# Reading a minibinder interface on a bacterial ACT domain-containing protein

The starting design is a 94-residue minibinder that lies against the strands and neighbouring loops of its target, a bacterial ACT domain-containing protein. All structures and binding outcomes here are computed, with no experiment behind them.

Target sequence: MLIGAEGITIRVEVRIVEQLAVFIANKPGTLAEVCDALAAERVNIYGLTVSDTVDHAVVRLVVSDTRKALAIFETRGTLVLETEVLMFENDNRPGSLSRIAAALSKAKINIEYAYLASMPSARKGLLIVRVADPKKALKVLQSAKLFENE

Starting design: DELEKEAKKRMEEFSKITGMTIKPGSFDFANISEEELDKLTKSVAEYLMKEYKNVGKLAGVPEFPKDFSEEEKKKLLKNLKKFFQFLKNYYKNQ

Structure prediction before any mutation:
Amino acid sequence: MLIGAEGITIRVEVRIVEQLAVFIANKPGTLAEVCDALAAERVNIYGLTVSDTVDHAVVRLVVSDTRKALAIFETRGTLVLETEVLMFENDNRPGSLSRIAAALSKAKINIEYAYLASMPSARKGLLIVRVADPKKALKVLQSAKLFENE
Amino acid sequence: DELEKEAKKRMEEFSKITGMTIKPGSFDFANISEEELDKLTKSVAEYLMKEYKNVGKLAGVPEFPKDFSEEEKKKLLKNLKKFFQFLKNYYKNQ
Repeated sequence: MLIGAEGITIRVEVRIVEQLAVFIANKPGTLAEVCDALAAERVNIYGLTVSDTVDHAVVRLVVSDTRKALAIFETRGTLVLETEVLMFENDNRPGSLSRIAAALSKAKINIEYAYLASMPSARKGLLIVRVADPKKALKVLQSAKLFENE
Repeated sequence: DELEKEAKKRMEEFSKITGMTIKPGSFDFANISEEELDKLTKSVAEYLMKEYKNVGKLAGVPEFPKDFSEEEKKKLLKNLKKFFQFLKNYYKNQ
């Protein structure tokens, strides 16, 4: 375990995953329909957030089975944008998000948006982060030894 | 054919500029009304403007850090409308 000027080594795994941005009608019930459709096919939602526009809700999803989710959305006729995001798996303890944010700042990685995917009692938490160039960001984070695991 | 090559080229360009890939099998471009296409175009533009500094290239302007001017917003909407109208026409002819 290396202890630098910050004093603590972060126990975090980071990888690139796919996010689906699903454009649905911005009215009551449509989010529930999306969630129900995924549940019916046993697709777990690891992370979800909504970014509204005037006419649509844009539901961002990171799911257990991206290909199956896309097949579900094909039958619904919804617009889907697929992109890459960083996913951090952390120990879900006080200070864990602060340490991840500090590592991104130290690596000079600008965050476009982020959202959490964890239960309060869960041993592990997930942080989803959108950056301009996820592959470059991943390389920088890995070569700077910011994420040393046991 | 020539139309399929152009559609693939435009989708790849969209992906390169935005970092996002449209999943065309997920949406019925052929049968969308012009009114709903306009609403969708605005929603995609709003979404892009909130989240990606590279979206200025899609609007035909230099990279813009956070805020689009009204002129830049108009250019983005115009270019997205042309792109989605192209997709609608393409899928109508399939």

The binder sits on two adjoining surfaces. Its short strand runs along a target strand, with backbone hydrogen bonds from binder T21 to target E82 and from binder K23 to target V80. Just beyond, S26 and F27 of binder helix 2 meet the target loop around T78 and L79.

Binder helix 3 crosses the face of the target's sheet. Its L40, S43, V44 and Y47 gather around target F23, while its Y47 and E51 reach target R60.

Each mutant is compared with the template, meaning the best design so far. At first, that is the starting design.

## The paired strands

Against the template, the K23H mutant wins on predicted affinity. In the binder's strand, lysine rests against target L70, V80 and E82 and forms a salt bridge with E82. Histidine keeps the packing on L70 and V80 and the backbone bond to V80, but meets E82 with a hydrogen bond. Nearby, binder F14 gains contact with target L81, and binder I22 with target L79.

A compact ring may let this edge settle more closely than a long, flexible lysine does. K23H is carried forward into the template.

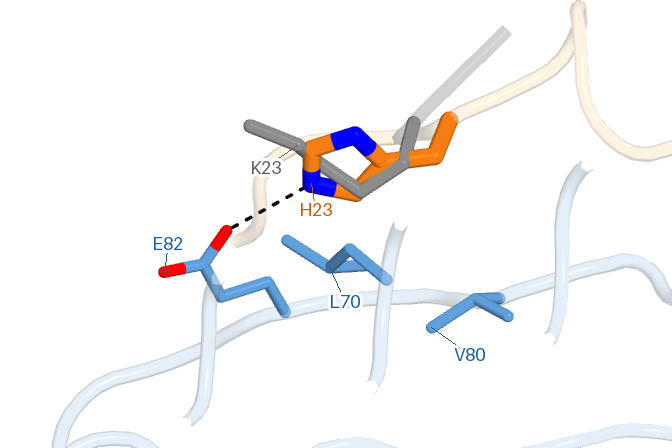
K23H beside target L70, V80 and E82, with the old side chain in gray, the new one in orange and target residues in blue. These views use one predicted model apiece and draw its polar contacts as dashes; the text goes by what most predictions agree on, which may be fewer bonds.

## Helix 3 across the sheet and its loops

With Y47K in place, the binder is predicted to underperform the template by a wide margin. The tyrosine on helix 3 covers a hydrophobic patch of target A21, F23, V58 and L81 and hydrogen bonds to target R60. Lysine reaches the same patch, but brings a positive charge close to the arginine. Since the packing partners remain, the likely cost is trading a hydrogen bond for repulsion. The template keeps Y47.

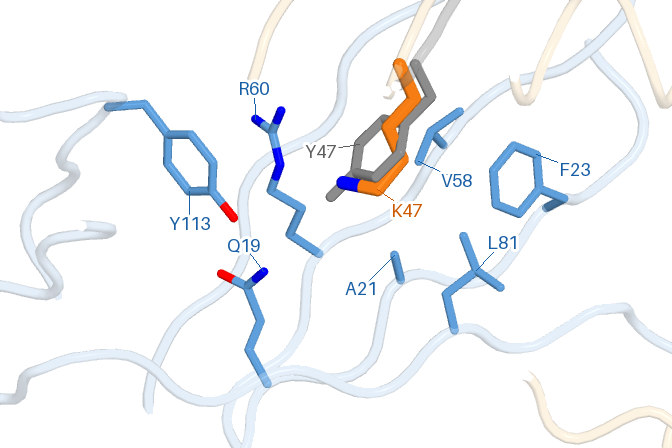
Y47K among target residues including A21, F23, V58, R60 and L81.

The next swap is Y52G, and modelled binding holds steady. Binder Y52 touches target E112 in the starting design, but has no consistent target contact in the current template. Glycine only grazes E112, so removing the ring seems to take little from the interface. A tie leaves the template unchanged.

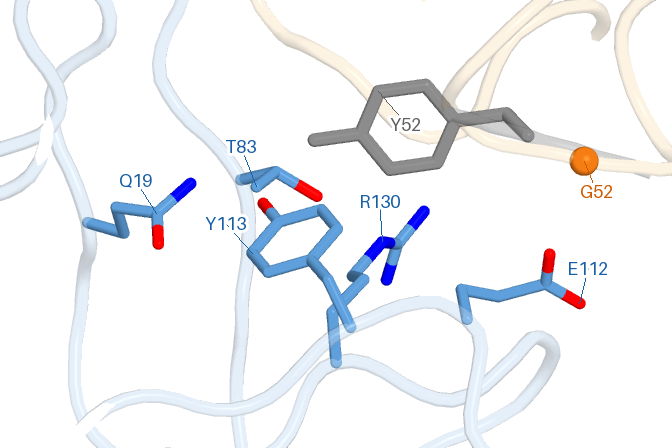
Y52G with target Q19, T83, E112, Y113 and R130.

The predicted outcome of L40V is no real change in binding. This helix 3 leucine leans on target H56 and L79, which the shorter valine scarcely reaches. That packing apparently contributes little, a reminder that a visible contact need not be an important one. L40 stays.

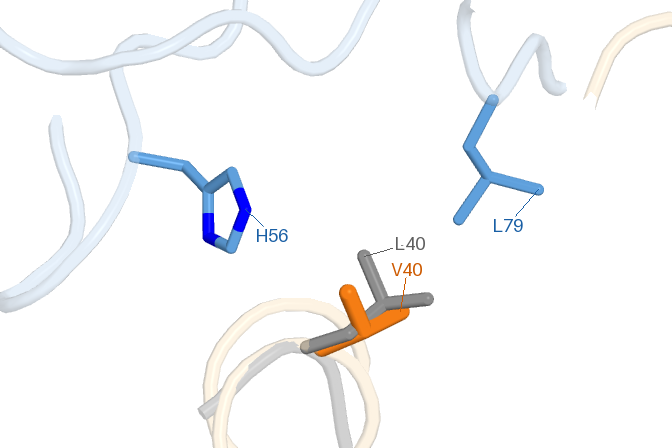
L40V beside target H56 and L79.

Introduced into the binder, E46D leaves predicted affinity conserved. The glutamate extends from helix 3 to a target loop, lying against T53 and hydrogen bonding to the backbone of V54. Aspartate, shorter by a methylene, keeps the T53 contact without the hydrogen bond. The bond therefore looks dispensable, and the swap is not adopted.

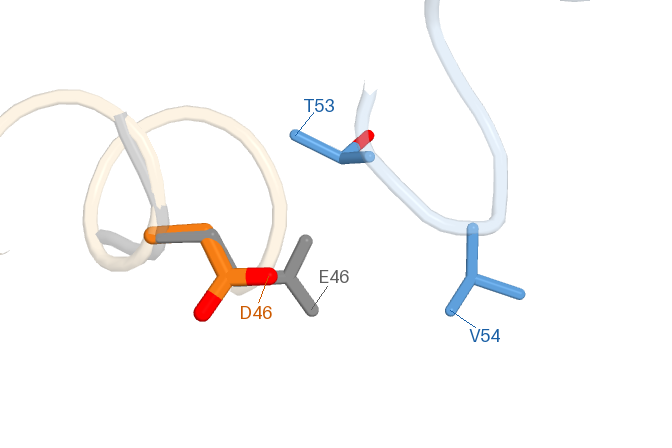
E46D next to target T53 and V54.

Against the template, the Y47P mutant loses on predicted affinity. Proline gives up the tyrosine's broad packing and its hydrogen bond, and merely brushes target F23 and R60. The whole pose shifts: over in helix 2, binder S26 trades its hydrogen bonds to target T78 for bonds to the backbone of target E74 and G77.

Proline also lacks the amide hydrogen that a helix uses, so lost contacts and backbone strain may both contribute. The swap is dropped.

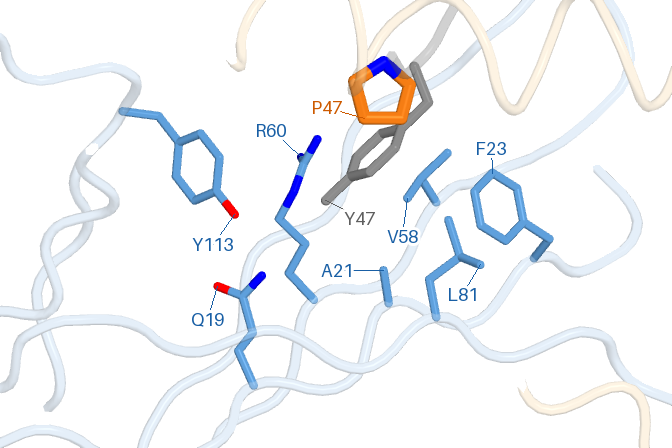
Y47P with target residues including A21, F23, V58 and R60.

With E46F in place, the binder is expected to match the template. Phenylalanine rests on target T53 as glutamate does, but cannot hydrogen bond to the backbone of target V54. The ring finds no additional partner, which may be why its hydrophobic surface earns nothing. E46 remains.

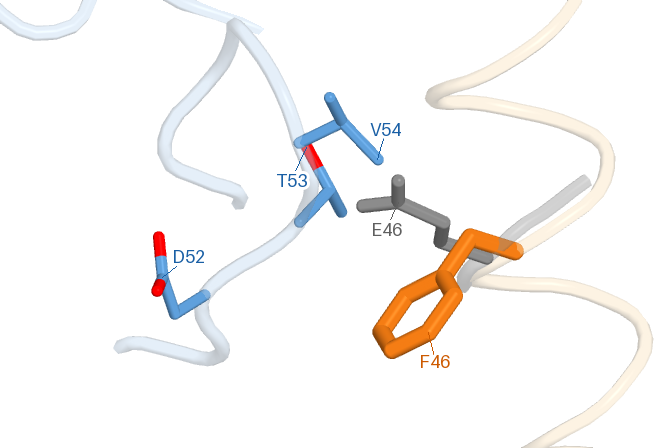
E46F beside target D52, T53 and V54.

When E46I is tried, computed binding again holds steady. The branched isoleucine also keeps target T53 and loses the bond to target V54, and the template is unchanged. A short acid, an aromatic ring and an aliphatic side chain have now all tied with glutamate, suggesting that this position needs little more than some contact with T53.

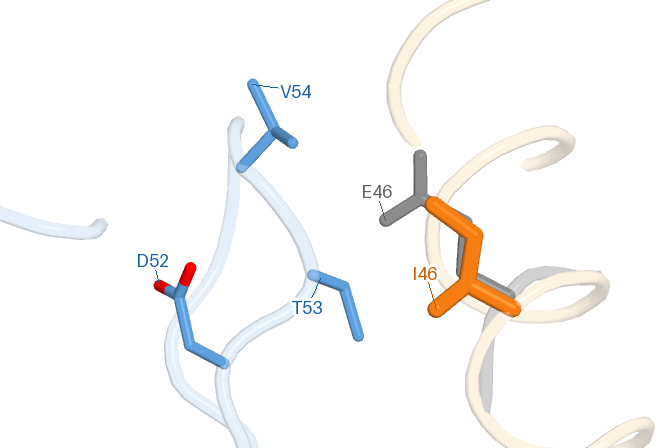
E46I beside target D52, T53 and V54.

The outcome of Y52F is no real change in predicted binding. The swap removes only the hydroxyl, and neither ring holds a lasting contact with the target. Together with the glycine mutant, this suggests that binder position 52 has little say in the interface. The template retains Y52.

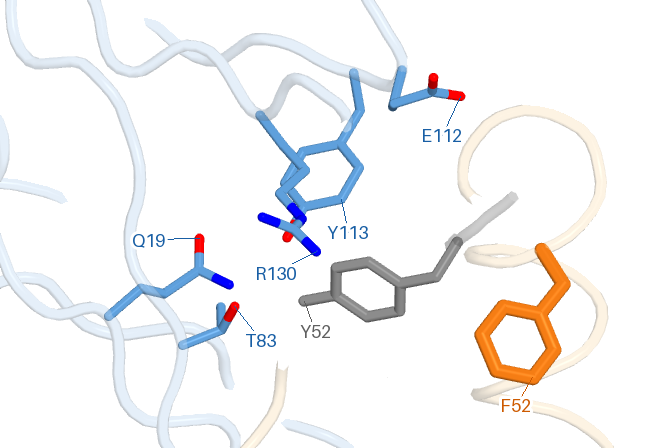
Y52F with target Q19, T83, E112, Y113 and R130.

## Around target R60

Introduced into helix 3, E51Y conserves the modelled affinity. Binder E51 forms a salt bridge with target R60 and lies against target Y113. Tyrosine gives up the charge pair, but packs against target S51, R60 and Y113 and hydrogen bonds to that serine. Meanwhile, binder Y47 loses contact with target L81.

The gains and losses plausibly cancel, so the salt bridge appears replaceable. E51 stays in the template.

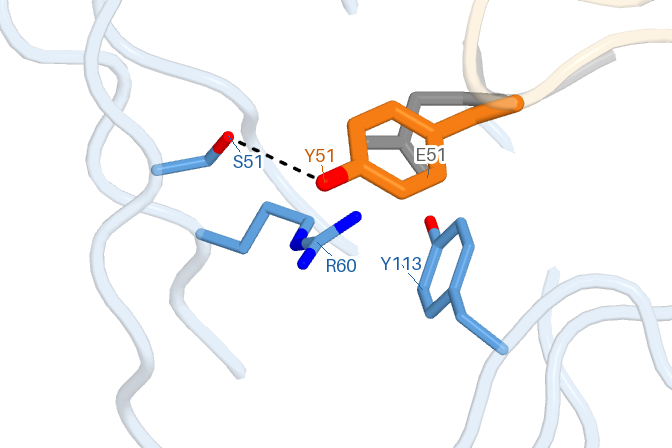
E51Y among target S51, R60 and Y113.

Against the template, the Y47I mutant loses on computed affinity. Isoleucine keeps target F23 and V58 and adds target T53, but no longer reaches A21 or L81 and offers R60 no hydrogen bond. Elsewhere, packing is lost between binder F14 and target L81, and between binder S26 and target E74. Hydrophobic character alone seems insufficient at position 47, and the tyrosine is kept.

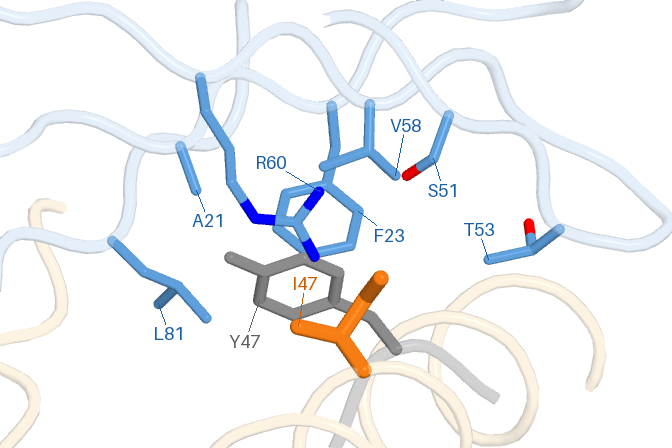
Y47I with target residues including F23, T53, V58 and R60.

With E51P in place, the binder is predicted to underperform the template. Proline touches target E112 and Y113, but the salt bridge to target R60 is gone. Tyrosine loses that bridge without penalty, so its absence is unlikely to be the whole explanation. Proline may disturb helix 3, and it also lacks the tyrosine's compensating contacts with target S51 and R60. The swap is set aside.

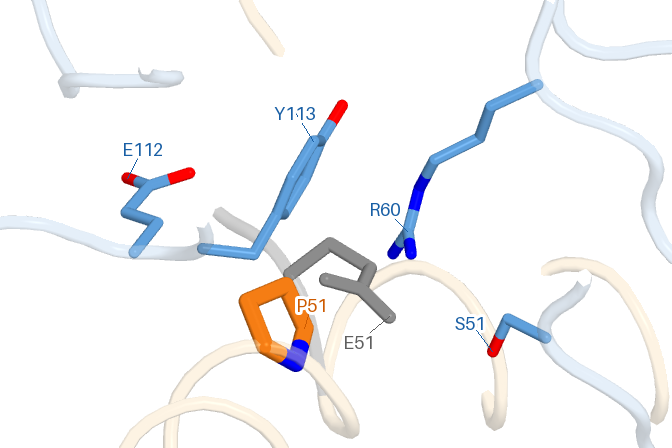
E51P with target S51, R60, E112 and Y113.

## Helix 2 at the loop, helix 3 on the sheet

The next swap is F27K, and modelled binding rises. In helix 2, phenylalanine lies against target T78 and L79, whereas lysine has no settled target partner. Binder S26 also loses its hydrogen bonds to T78, while binder F84 comes into contact with L79.

The contacts do not readily explain the gain. One possibility is that lysine, being comfortable in solvent, lets this region rearrange around the target loop. F27K joins K23H in the template.

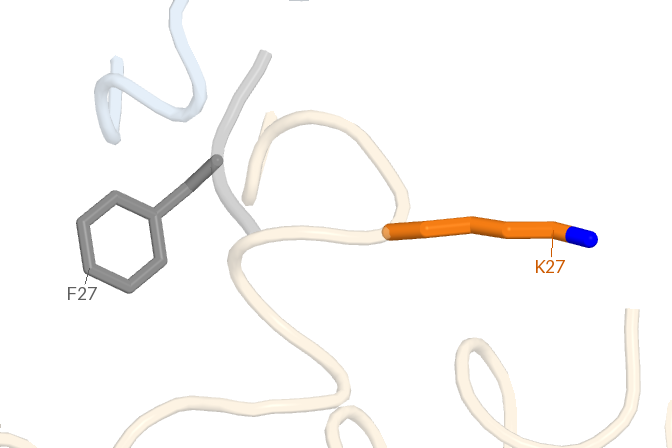
F27K, with the old binder laid onto the new pose and no target residue near enough to be drawn.

On this new template, the predicted outcome of Y47D is no real change in binding. Aspartate keeps target F23 and V58, loses A21 and L81, and replaces the hydrogen bond to target R60 with a salt bridge. Its neighbours adjust: binder E51 gives up its own bridge to R60 and touches target R130, while binder K50 loses its bond to the backbone of target D52 and sits near the like-charged R60. Farther off, the backbone of binder S26 gains a hydrogen bond to target E74.

Compare the side chains at position 47, remembering that aspartate is tested on a different template. Tyrosine and aspartate both give R60 a polar partner, isoleucine and proline do not, and lysine opposes its charge. Complementing the arginine may thus matter more than size. The tie leaves Y47 in place.

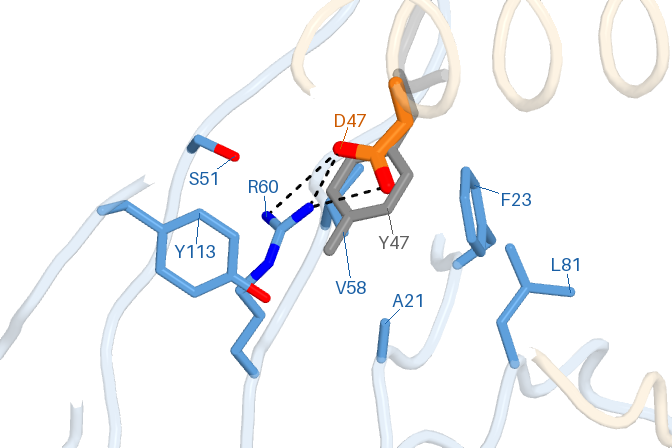
Y47D among target residues including F23, V58 and R60.

Introduced into helix 2, D28L gives an improved predicted affinity. Aspartate touches only target G77, while leucine keeps that contact and also reaches target L79, which binder F84 now leaves. Hydrogen bonds appear from the backbone of binder S26 to target E74 and from binder K27 to the backbone of target T75. On helix 3, binder V55 gains contact with target E112.

Leucine is a more natural neighbour for the nonpolar L79 than a carboxylate is, which probably helps, although the accompanying contacts may share the credit. D28L is carried forward.

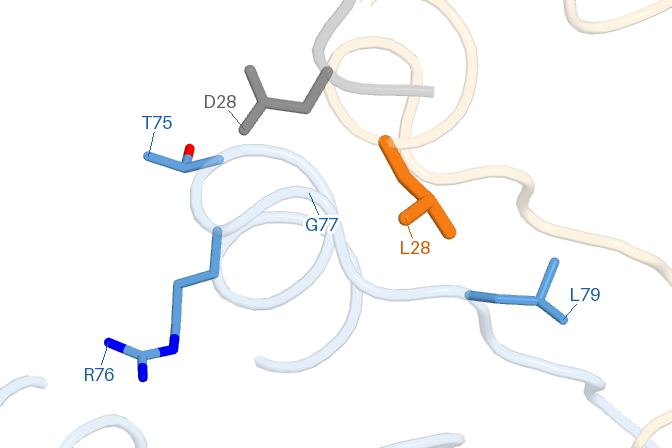
D28L beside target T75, R76, G77 and L79.

## The interface as a whole

The best design of the series is K23H/F27K/D28L. It is predicted to bind far better than the starting design, and its interface is modelled with confidence.

Final design: DELEKEAKKRMEEFSKITGMTIHPGSKLFANISEEELDKLTKSVAEYLMKEYKNVGKLAGVPEFPKDFSEEEKKKLLKNLKKFFQFLKNYYKNQ

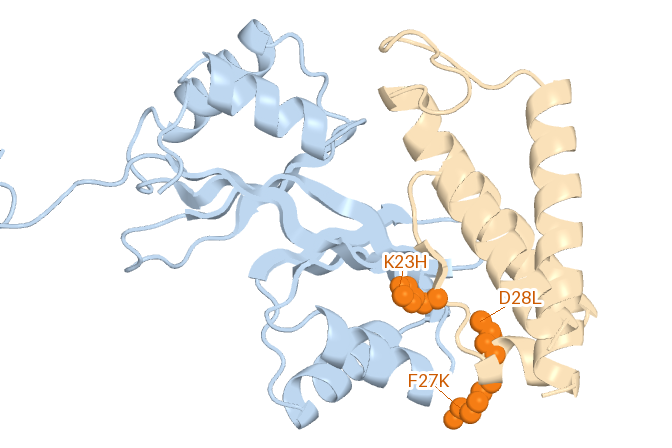
The final complex, with the target in pale blue, the binder in pale orange and the side chains of K23H/F27K/D28L as orange spheres.

The predictions favor a binder that pairs a strand with target V80 and E82 and covers the nonpolar L79 and L81 beside them. Binder T21 and H23 supply the backbone pairing, with histidine preferred to lysine at 23. In helix 2, they favor lysine over phenylalanine at 27 and a hydrophobic leucine over aspartate at 28, where it joins binder I22 and F29 around target L79.

On helix 3, the predictions favor a side chain at 47 that both packs against target F23 and V58 and partners target R60, as tyrosine or aspartate does. Binder position 51 accepts glutamate or tyrosine, while 40, 46 and 52 tolerate the swaps tried without gaining from them. The choices to avoid are proline at 47 or 51, a purely nonpolar side chain such as isoleucine at 47, and above all a positive charge at 47, beside the target's arginine.